Substitutions in a minibinder against uroporphyrin-III C-methyltransferase

The target was uroporphyrin-III C-methyltransferase from the Terrabacteria group.

Target sequence, possibly a single domain of the protein: MTTIKLARIYTQVGDQGGYRILVDRLWPRGISKANAHLDWWCKEVAPSPDLRKWFNHTAEKYPGFVARYQAELAANPAYQELKARVQAQLSVQDVILLFGAKDERHNQAVVLKACLVRDLGLPTSTTAG

Starting sequence of the 91-residue binder: QKKSSKEIRKELKAIMKKYLKIIRELAKEFKKYGKKNRKLLRKFQKFLKYLERQAKKAGNDESALKNLALLMYGFMEIMVKYIKKILKAQQ

Predicted structure:
């Protein structure tokens, strides 16, 4: 059974398989394209520059960030493209949403995974792997 | 200029039928392909049949058909990529 996984691009060890999508707007510093092993850099789905600047990785702002980012995704054609691509890839392999943020619990990839699970009707698991 | 929901459904049905036929022909030669490639072809067949069912459920629902078109075209890209790899490996 295929699933959507989250991984921080800086702490990942080698190519773990699956379809690898970077969801940051900016390319991660210190990582060459050869070392990233990306299948798709979907930067257009990342939070707007204004939202990213306002949030500035501040955990206390995360509930507001979630609400504002969900609103951006609802109006963003790039989210529809991401959703379709993820659903298609899940038919044959896992999908890995990659992000650069140090805070692995308060970032845009967590929001994206939750939205994709909801919108694609995927099983929710309490034993996240 | 813009395709109607009926035209979208007809086009999707034609595309799904075409690729199901291609996958069935490739699957007949299972012994020519490695275990990984045979498993992938079965996954393609299963997903195409799923898309066929979704197209029937959508009927003339324009929103459902447009979302299904995005999904089908994305899946076509996957199939073309891997079928080319499978066929190249036979050479």
């Amino acid at each position: 059974m295929t699933t959507i996984k989250l991984a921080r691009i800086y702490t990942q060890v080698g190519d773990q398989g699956g379809y690898r999508i970077l969801v940051d707007r900016l390319w991660p510093r210190g990582i060459s394209k050869a070392n990233a092993h990306l299948d798709w850099w979907c930067k257009e789905v990342a939070p707007s520059p204004d939202l990213r600047k306002w949030f500035n990785h501040t955990a206390e702002k995360y509930p507001g960030f979630v609400a504002r980012y969900q609103a951006e995704l609802a109006a963003n054609p790039a989210y529809q493209e991401l959703k379709a691509r993820v659903q298609a890839q899940l038919s044959v392999q896992d999908v890995i949403l990659l992000f650069g943020a140090k805070d692995e619990r308060h970032n845009q990839a967590v929001v994206l995974k939750a939205c994709l699970v909801r919108d694609l009707g995927l099983p929710t698991s309490t034993t996240a792997g | 200029q813009k395709k109607s929901s009926k035209e979208i459904r007809k086009e999707l049905k034609a595309i799904m039928k075409k690729y199901l036929k291609i996958i069935r022909e490739l699957a007949k030669e299972f012994k020519k392909y490695g275990k990984k490639n045979r498993k992938l072809l079965r996954k393609f067949q299963k997903f195409l049949k799923y898309l066929e069912r979704q197209a029937k459920k959508a009927g003339n629902d324009e929103s459902a058909l447009k979302n299904l078109a995005l999904l089908m075209y994305g899946f076509m890209e996957i199939m073309v990529k891997y079928i080319k790899k499978i066929l190249k490996a036979q050479q």

All structures and outcomes were computational predictions, and none was measured in an assay.

L71G, in helix 3 of the binder, was predicted to impair binding relative to the starting design, which served as the initial baseline. Neither design could be placed reliably on the target, so no contacts explained the result. In general, exchanging leucine for glycine removes hydrophobic surface and destabilizes a helix.

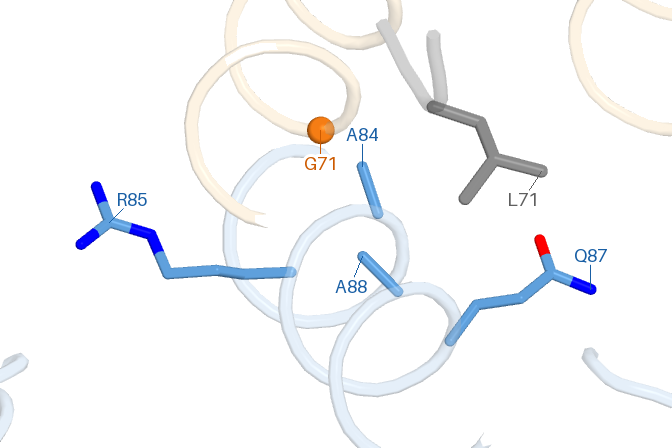
L71G is shown with the old side chain in gray, the new residue in orange and target Ala84, Arg85, Gln87 and Ala88 in blue. Dashes in these pictures mark polar contacts in a single prediction; the text follows the consensus of the predictions, so the two can differ.

N67Q+I78Q was also predicted to impair binding. Both substitutions lay in binder helix 3, one lengthening an amide side chain and the other turning a hydrophobic residue polar. The binding mode remained uncertain, and their effects could not be separated.

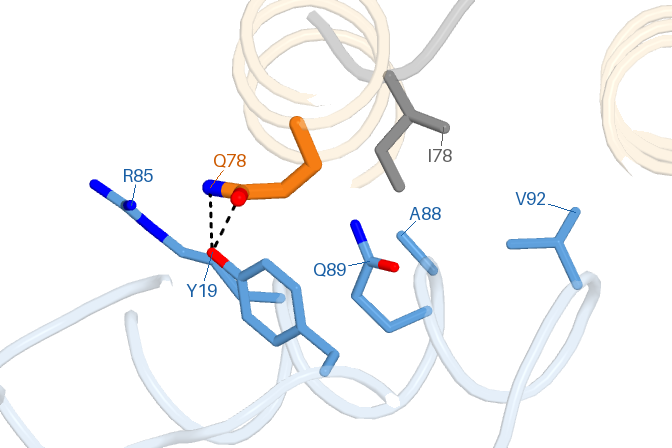
I78Q is shown with target Tyr19, Arg85, Ala88, Gln89 and Val92.

F47Q impaired predicted binding. It replaced an aromatic ring in binder helix 2 with a flexible amide. The loss of nonpolar surface may have mattered, but there was no dependable complex in which to check this.

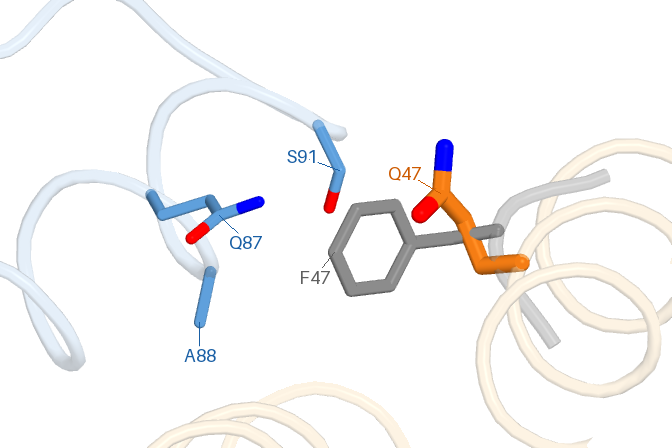
F47Q is shown with target Gln87, Ala88 and Ser91.

For L71W+I78Q, the prediction was again impaired binding. Binder helix 3 gained a bulky indole at one position and a polar group at another. Its placement on the target stayed unresolved, leaving the cause unknown.

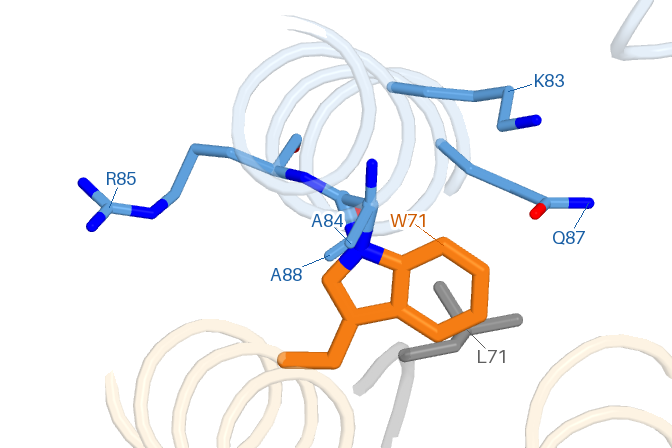
L71W is shown with target Lys83, Ala84, Arg85, Gln87 and Ala88.

F47Y+F75L was predicted to impair binding. The variant added a hydroxyl to the ring in binder helix 2 and exchanged a ring in helix 3 for a smaller aliphatic group. No trustworthy contacts were available to account for the decline.

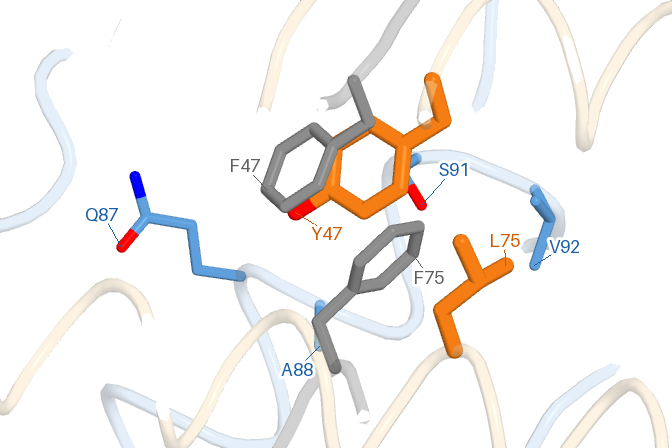
F47Y and F75L are shown with target Gln87, Ala88, Ser91 and Val92.

K43I+I78W likewise impaired predicted binding, and the starting design remained the baseline. The pair removed a positive charge from binder helix 2 and enlarged a hydrophobic residue in helix 3. The modelled arrangement was too uncertain to interpret.

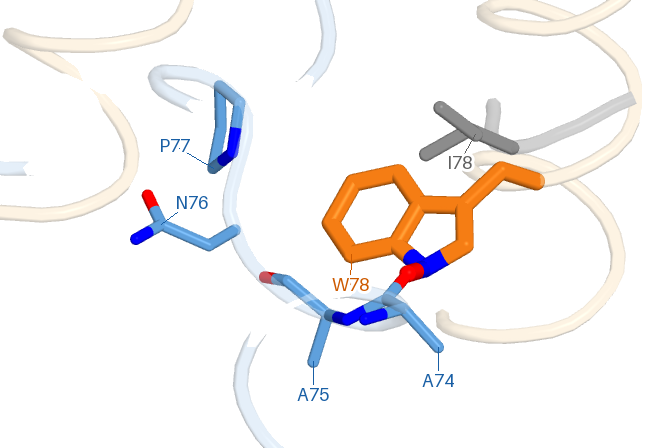
I78W is shown with target Ala74, Ala75, Asn76 and Pro77, with the old binder superimposed on the variant's pose.

N67Y+V80I was predicted to improve binding greatly and became the baseline. The binder now adopted a well-defined position against a target helix. Binder Tyr67 lay against target Lys83 and Ala84, hydrogen-bonded to their backbone and also formed a hydrogen bond with target Gln87. Tyrosine plausibly suited this spot because its broad ring can cover a small alanine and the aliphatic part of a lysine while retaining a polar group. Binder Ile80, also in helix 3, made no persistent target contact. Tyr67 was therefore the likelier cause, although this variant did not isolate it.

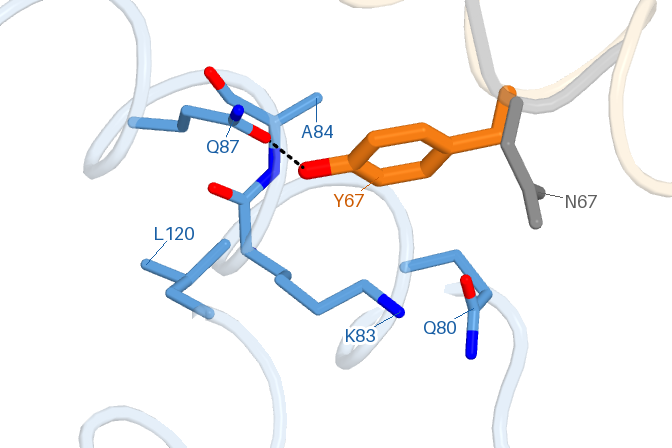
N67Y is shown with target Gln80, Lys83, Ala84, Gln87 and Leu120.

L40R was predicted to impair binding relative to the new baseline. Leu40, in binder helix 2, had rested against target Val92, whereas the arginine found no stable partner. Valine offers a charged group nothing to pair with, so the loss of a hydrophobic contact was a reasonable explanation.

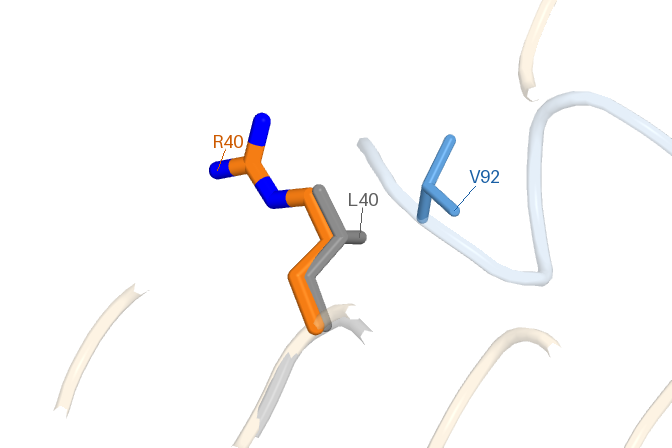
L40R is shown with target Val92.

F75W+Y82Q left predicted binding about the same and was not carried forward. In binder helix 3, Phe75 had contacted target Ala88, and the larger tryptophan reached Ser91 and Val92 as well. Binder Gln82 lost the marginal contact that tyrosine had made with target Gln93. Elsewhere, binder Lys43 gained a hydrogen bond to the backbone of target Ser91, and binder Lys81 a salt bridge with target Asp39. However, binder Phe47 lost its packing against target Ser91, and binder Tyr50 its hydrogen bond to target Gln87. The gains and losses may have cancelled.

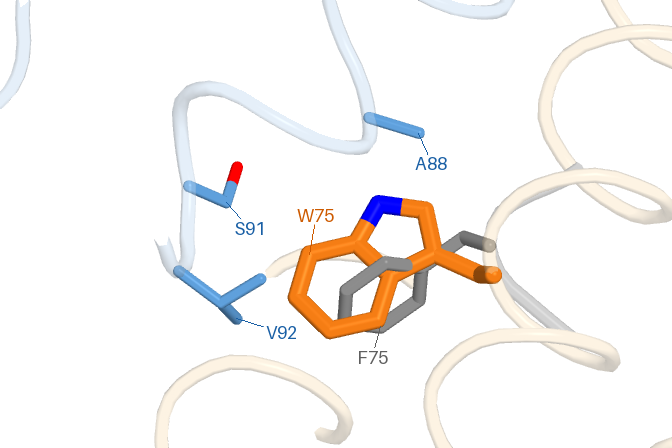
F75W is shown with target Ala88, Ser91 and Val92.

K43R+L70F was predicted to impair binding severely. Binder Lys43 had only grazed target Ser91, and arginine kept the charge while brushing Ser91 and Val92. In binder helix 3, Leu70 had packed against target Gln80, whereas phenylalanine met Glu81 instead. A rigid ring may have fitted poorly beside that acidic residue, but these modest changes did not clearly explain so large an effect.

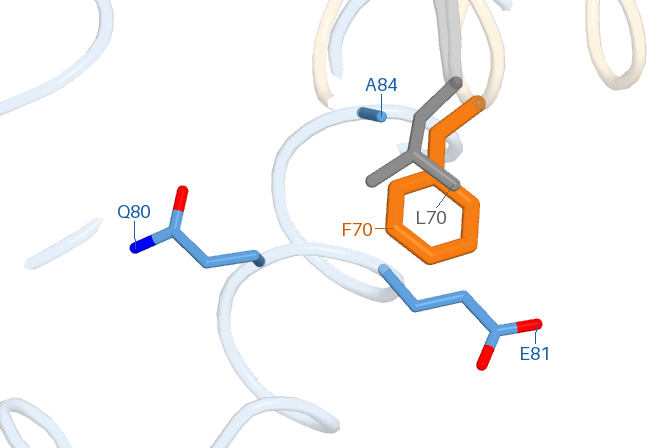
L70F is shown with target Gln80, Glu81 and Ala84.

Y67V strongly impaired predicted binding. Binder Tyr67 had engaged target Lys83, Ala84 and Gln87, and with valine in its place the binder no longer had a reliable position, even though Ile80 was still present. Valine is short and has no side-chain hydrogen-bonding group. Since the earlier designs with asparagine or glutamine here also lacked a defined complex, the site probably favored tyrosine's combination of reach, flat surface and polarity.

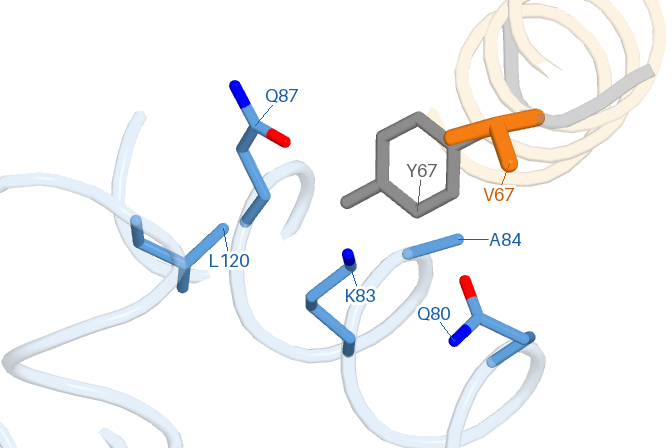
Y67V is shown with target Gln80, Lys83, Ala84, Gln87 and Leu120, with the variant superimposed on the earlier design's pose.

R53K made essentially no difference to predicted binding and was not retained. Neither arginine nor lysine at this position in binder helix 2 engaged the target consistently, and the exchange preserved the positive charge.

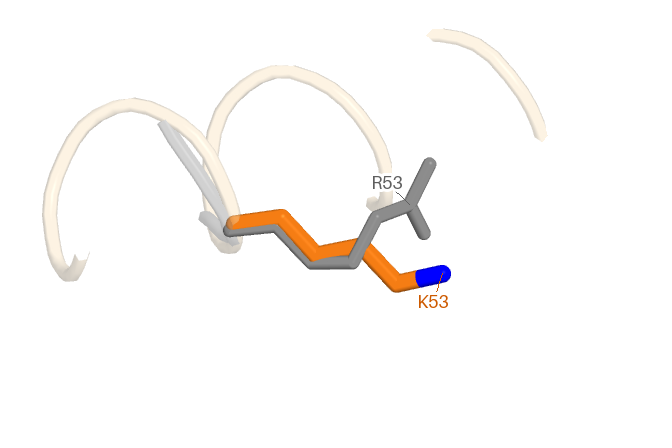
R53K is shown with no target residue close enough to be drawn.

For L71P+I78V, binding was predicted to be greatly impaired. In the baseline, binder Leu71 had packed against target Ala84, Gln87 and Ala88, and binder Ile78 against target Ala88, Gln89 and Val92. The variant could not be positioned with confidence. Proline lacks the backbone amide hydrogen needed within a helix and may have distorted helix 3, while valine shortened another contacting side chain. Their shares of the loss were unknown.

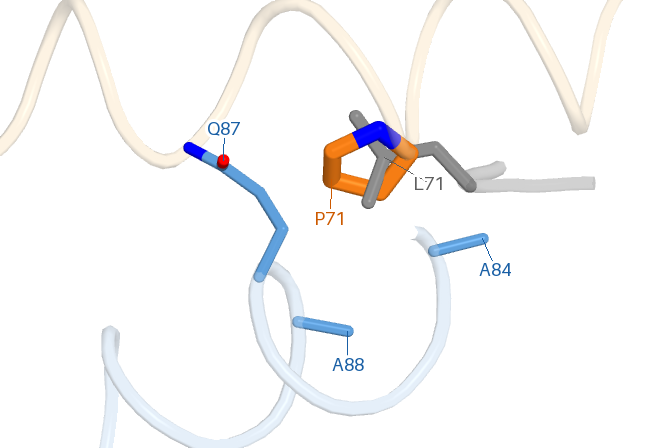
L71P is shown with target Ala84, Gln87 and Ala88.

S4T+R53K left predicted binding practically unchanged, and the baseline was kept. Binder position 4 lay in a loop and, like position 53, had no lasting contact with the target before or after. The result was consistent with conservative substitutions away from the interface.

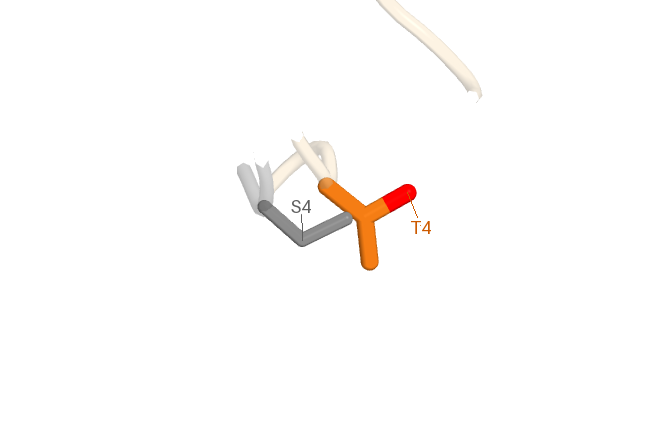
S4T is shown with no target residue near enough to be drawn.

Q1S+G74I was predicted to improve binding, and both substitutions entered the baseline. Binder residue 1 made no steady contact in either form. In binder helix 3, Gly74 had scarcely reached target Ala88, whereas isoleucine packed against target Ala84 and Arg85. It probably filled space left empty by glycine and may also have steadied the helix, although it was not tested alone. Binder Phe47 gained contact with target Ala88, binder Leu70 shifted from target Gln80 to Ala84, and binder Glu77 formed a salt bridge with target Arg85. In exchange, binder Tyr67 lost its hydrogen bond to the backbone of target Lys83, and binder Ile78 its contact with target Val92.

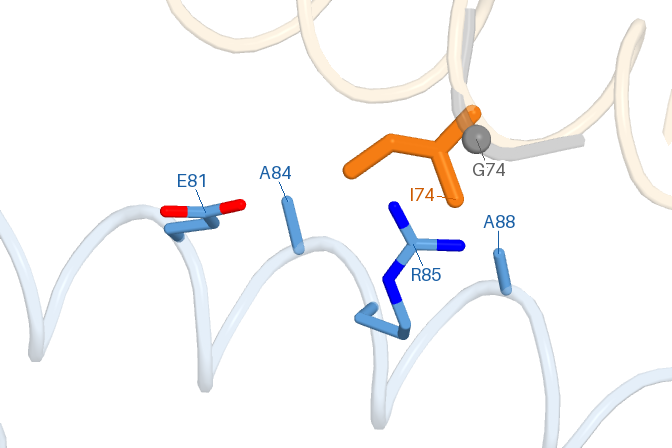
G74I is shown with target Glu81, Ala84, Arg85 and Ala88.

M76V improved predicted binding further and was carried forward. Neither methionine nor valine at this position in binder helix 3 made a persistent target contact, so direct interactions did not explain the gain. New packing appeared elsewhere, between binder Phe47 and target Gln87 and between binder Tyr82 and target Val92. The smaller side chain may have altered how the binder's helices settled together.

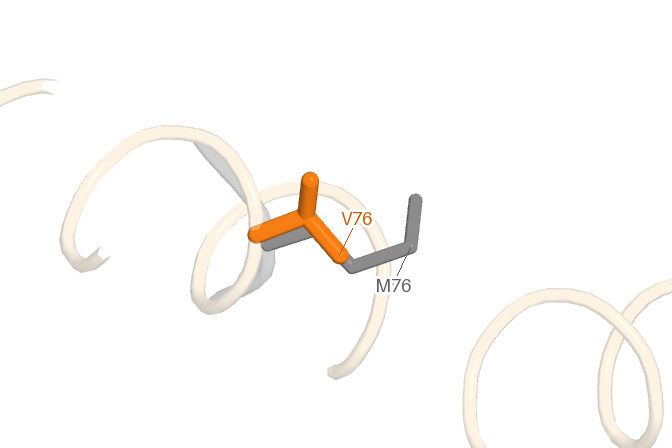
M76V is shown with no target residue within drawing range.

F44S+F75L was predicted to impair binding sharply. Phe44, in binder helix 2, had covered target Val92, and the small, polar serine lost that contact. Binder residue 75 only skimmed target Ser91, whether phenylalanine or leucine. Binder Ile78 regained contact with target Val92, but binder Tyr67 lost its hydrogen bond to the backbone of target Ala84. Removal of the Phe44 ring offered the most direct explanation, although a contribution from F75L could not be excluded.

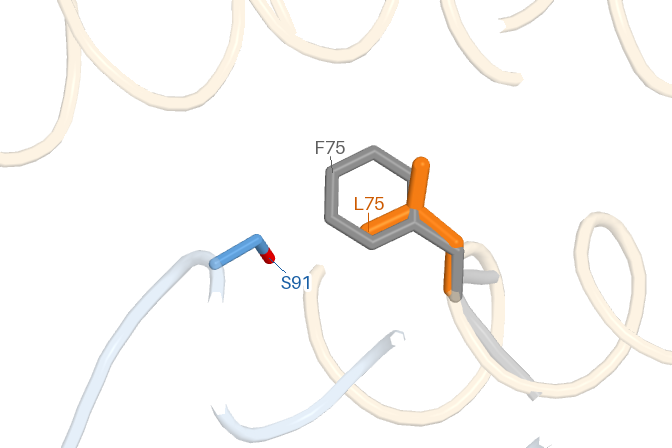
F75L is shown with target Ser91.

K43Q+F75S also greatly impaired predicted binding. Binder Lys43 had by now come to lie against target Val92, presumably through its methylene chain, whereas glutamine made only glancing contact with target Ser91. At binder position 75, a faint contact with target Ser91 gave way to an equally faint one with Ala88. These differences seemed small for such a loss. A large aromatic residue at position 75 may have supported the binder's own packing, since tryptophan was tolerated and the variants with leucine or serine were not, but that position was never changed alone.

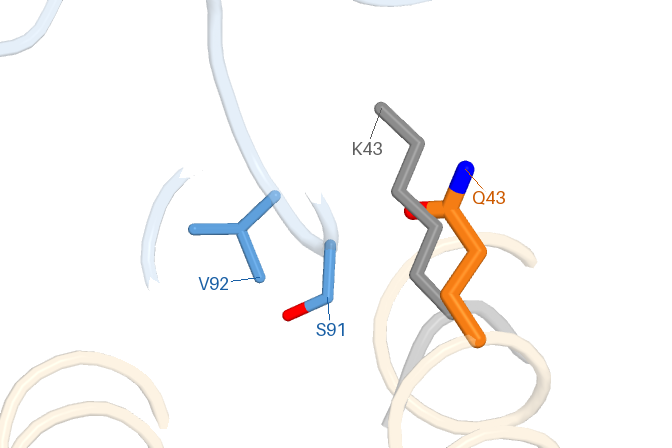
K43Q is shown with target Ser91 and Val92.

The best design overall carried Q1S+N67Y+G74I+M76V+V80I. It had a confidently modelled interface and was predicted to bind far better than the starting design.

Final binder sequence: SKKSSKEIRKELKAIMKKYLKIIRELAKEFKKYGKKNRKLLRKFQKFLKYLERQAKKAGNDESALKYLALLMYIFVEIMIKYIKKILKAQQ

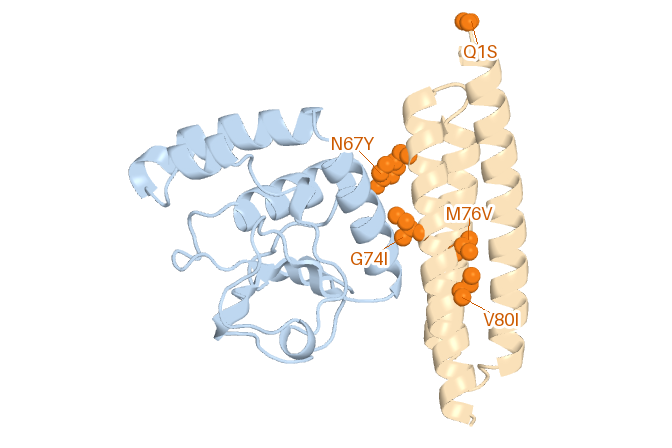
The whole final complex is shown with the target in pale blue, the binder in pale orange and the side chains that differ from the start as orange spheres.

Taken together, the predictions favored a binder that laid helices 2 and 3 along the target helix from Lys83 to Val92. The clearest preference was for tyrosine at binder position 67, which in the final complex packed against target Lys83 and Ala84 and hydrogen-bonded to the backbone of both and to Gln87. The small target residues Ala84 and Ala88 suited substantial hydrophobic partners, supplied by binder Phe47, Leu70, Leu71, Ile74 and Ile78. Target Val92 was covered by nonpolar surface from binder Leu40, Lys43, Phe44 and Tyr82. Complementary polar groups bordered this core: binder Tyr50 hydrogen-bonded to target Gln87, while binder Glu77 and Lys81 formed salt bridges with target Arg85 and Asp39, respectively, although none of these binder residues was varied.

Beyond the main contacts, the predictions favored valine over methionine at binder position 76 and, less certainly, a large aromatic residue at 75. They disfavored replacing Tyr67 with valine or putting arginine in place of Leu40 opposite target Val92. Evidence from paired substitutions also argued against proline within helix 3, a small polar residue at position 44 and phenylalanine at position 70. Conservative changes at binder positions 4 and 53 offered no predicted benefit.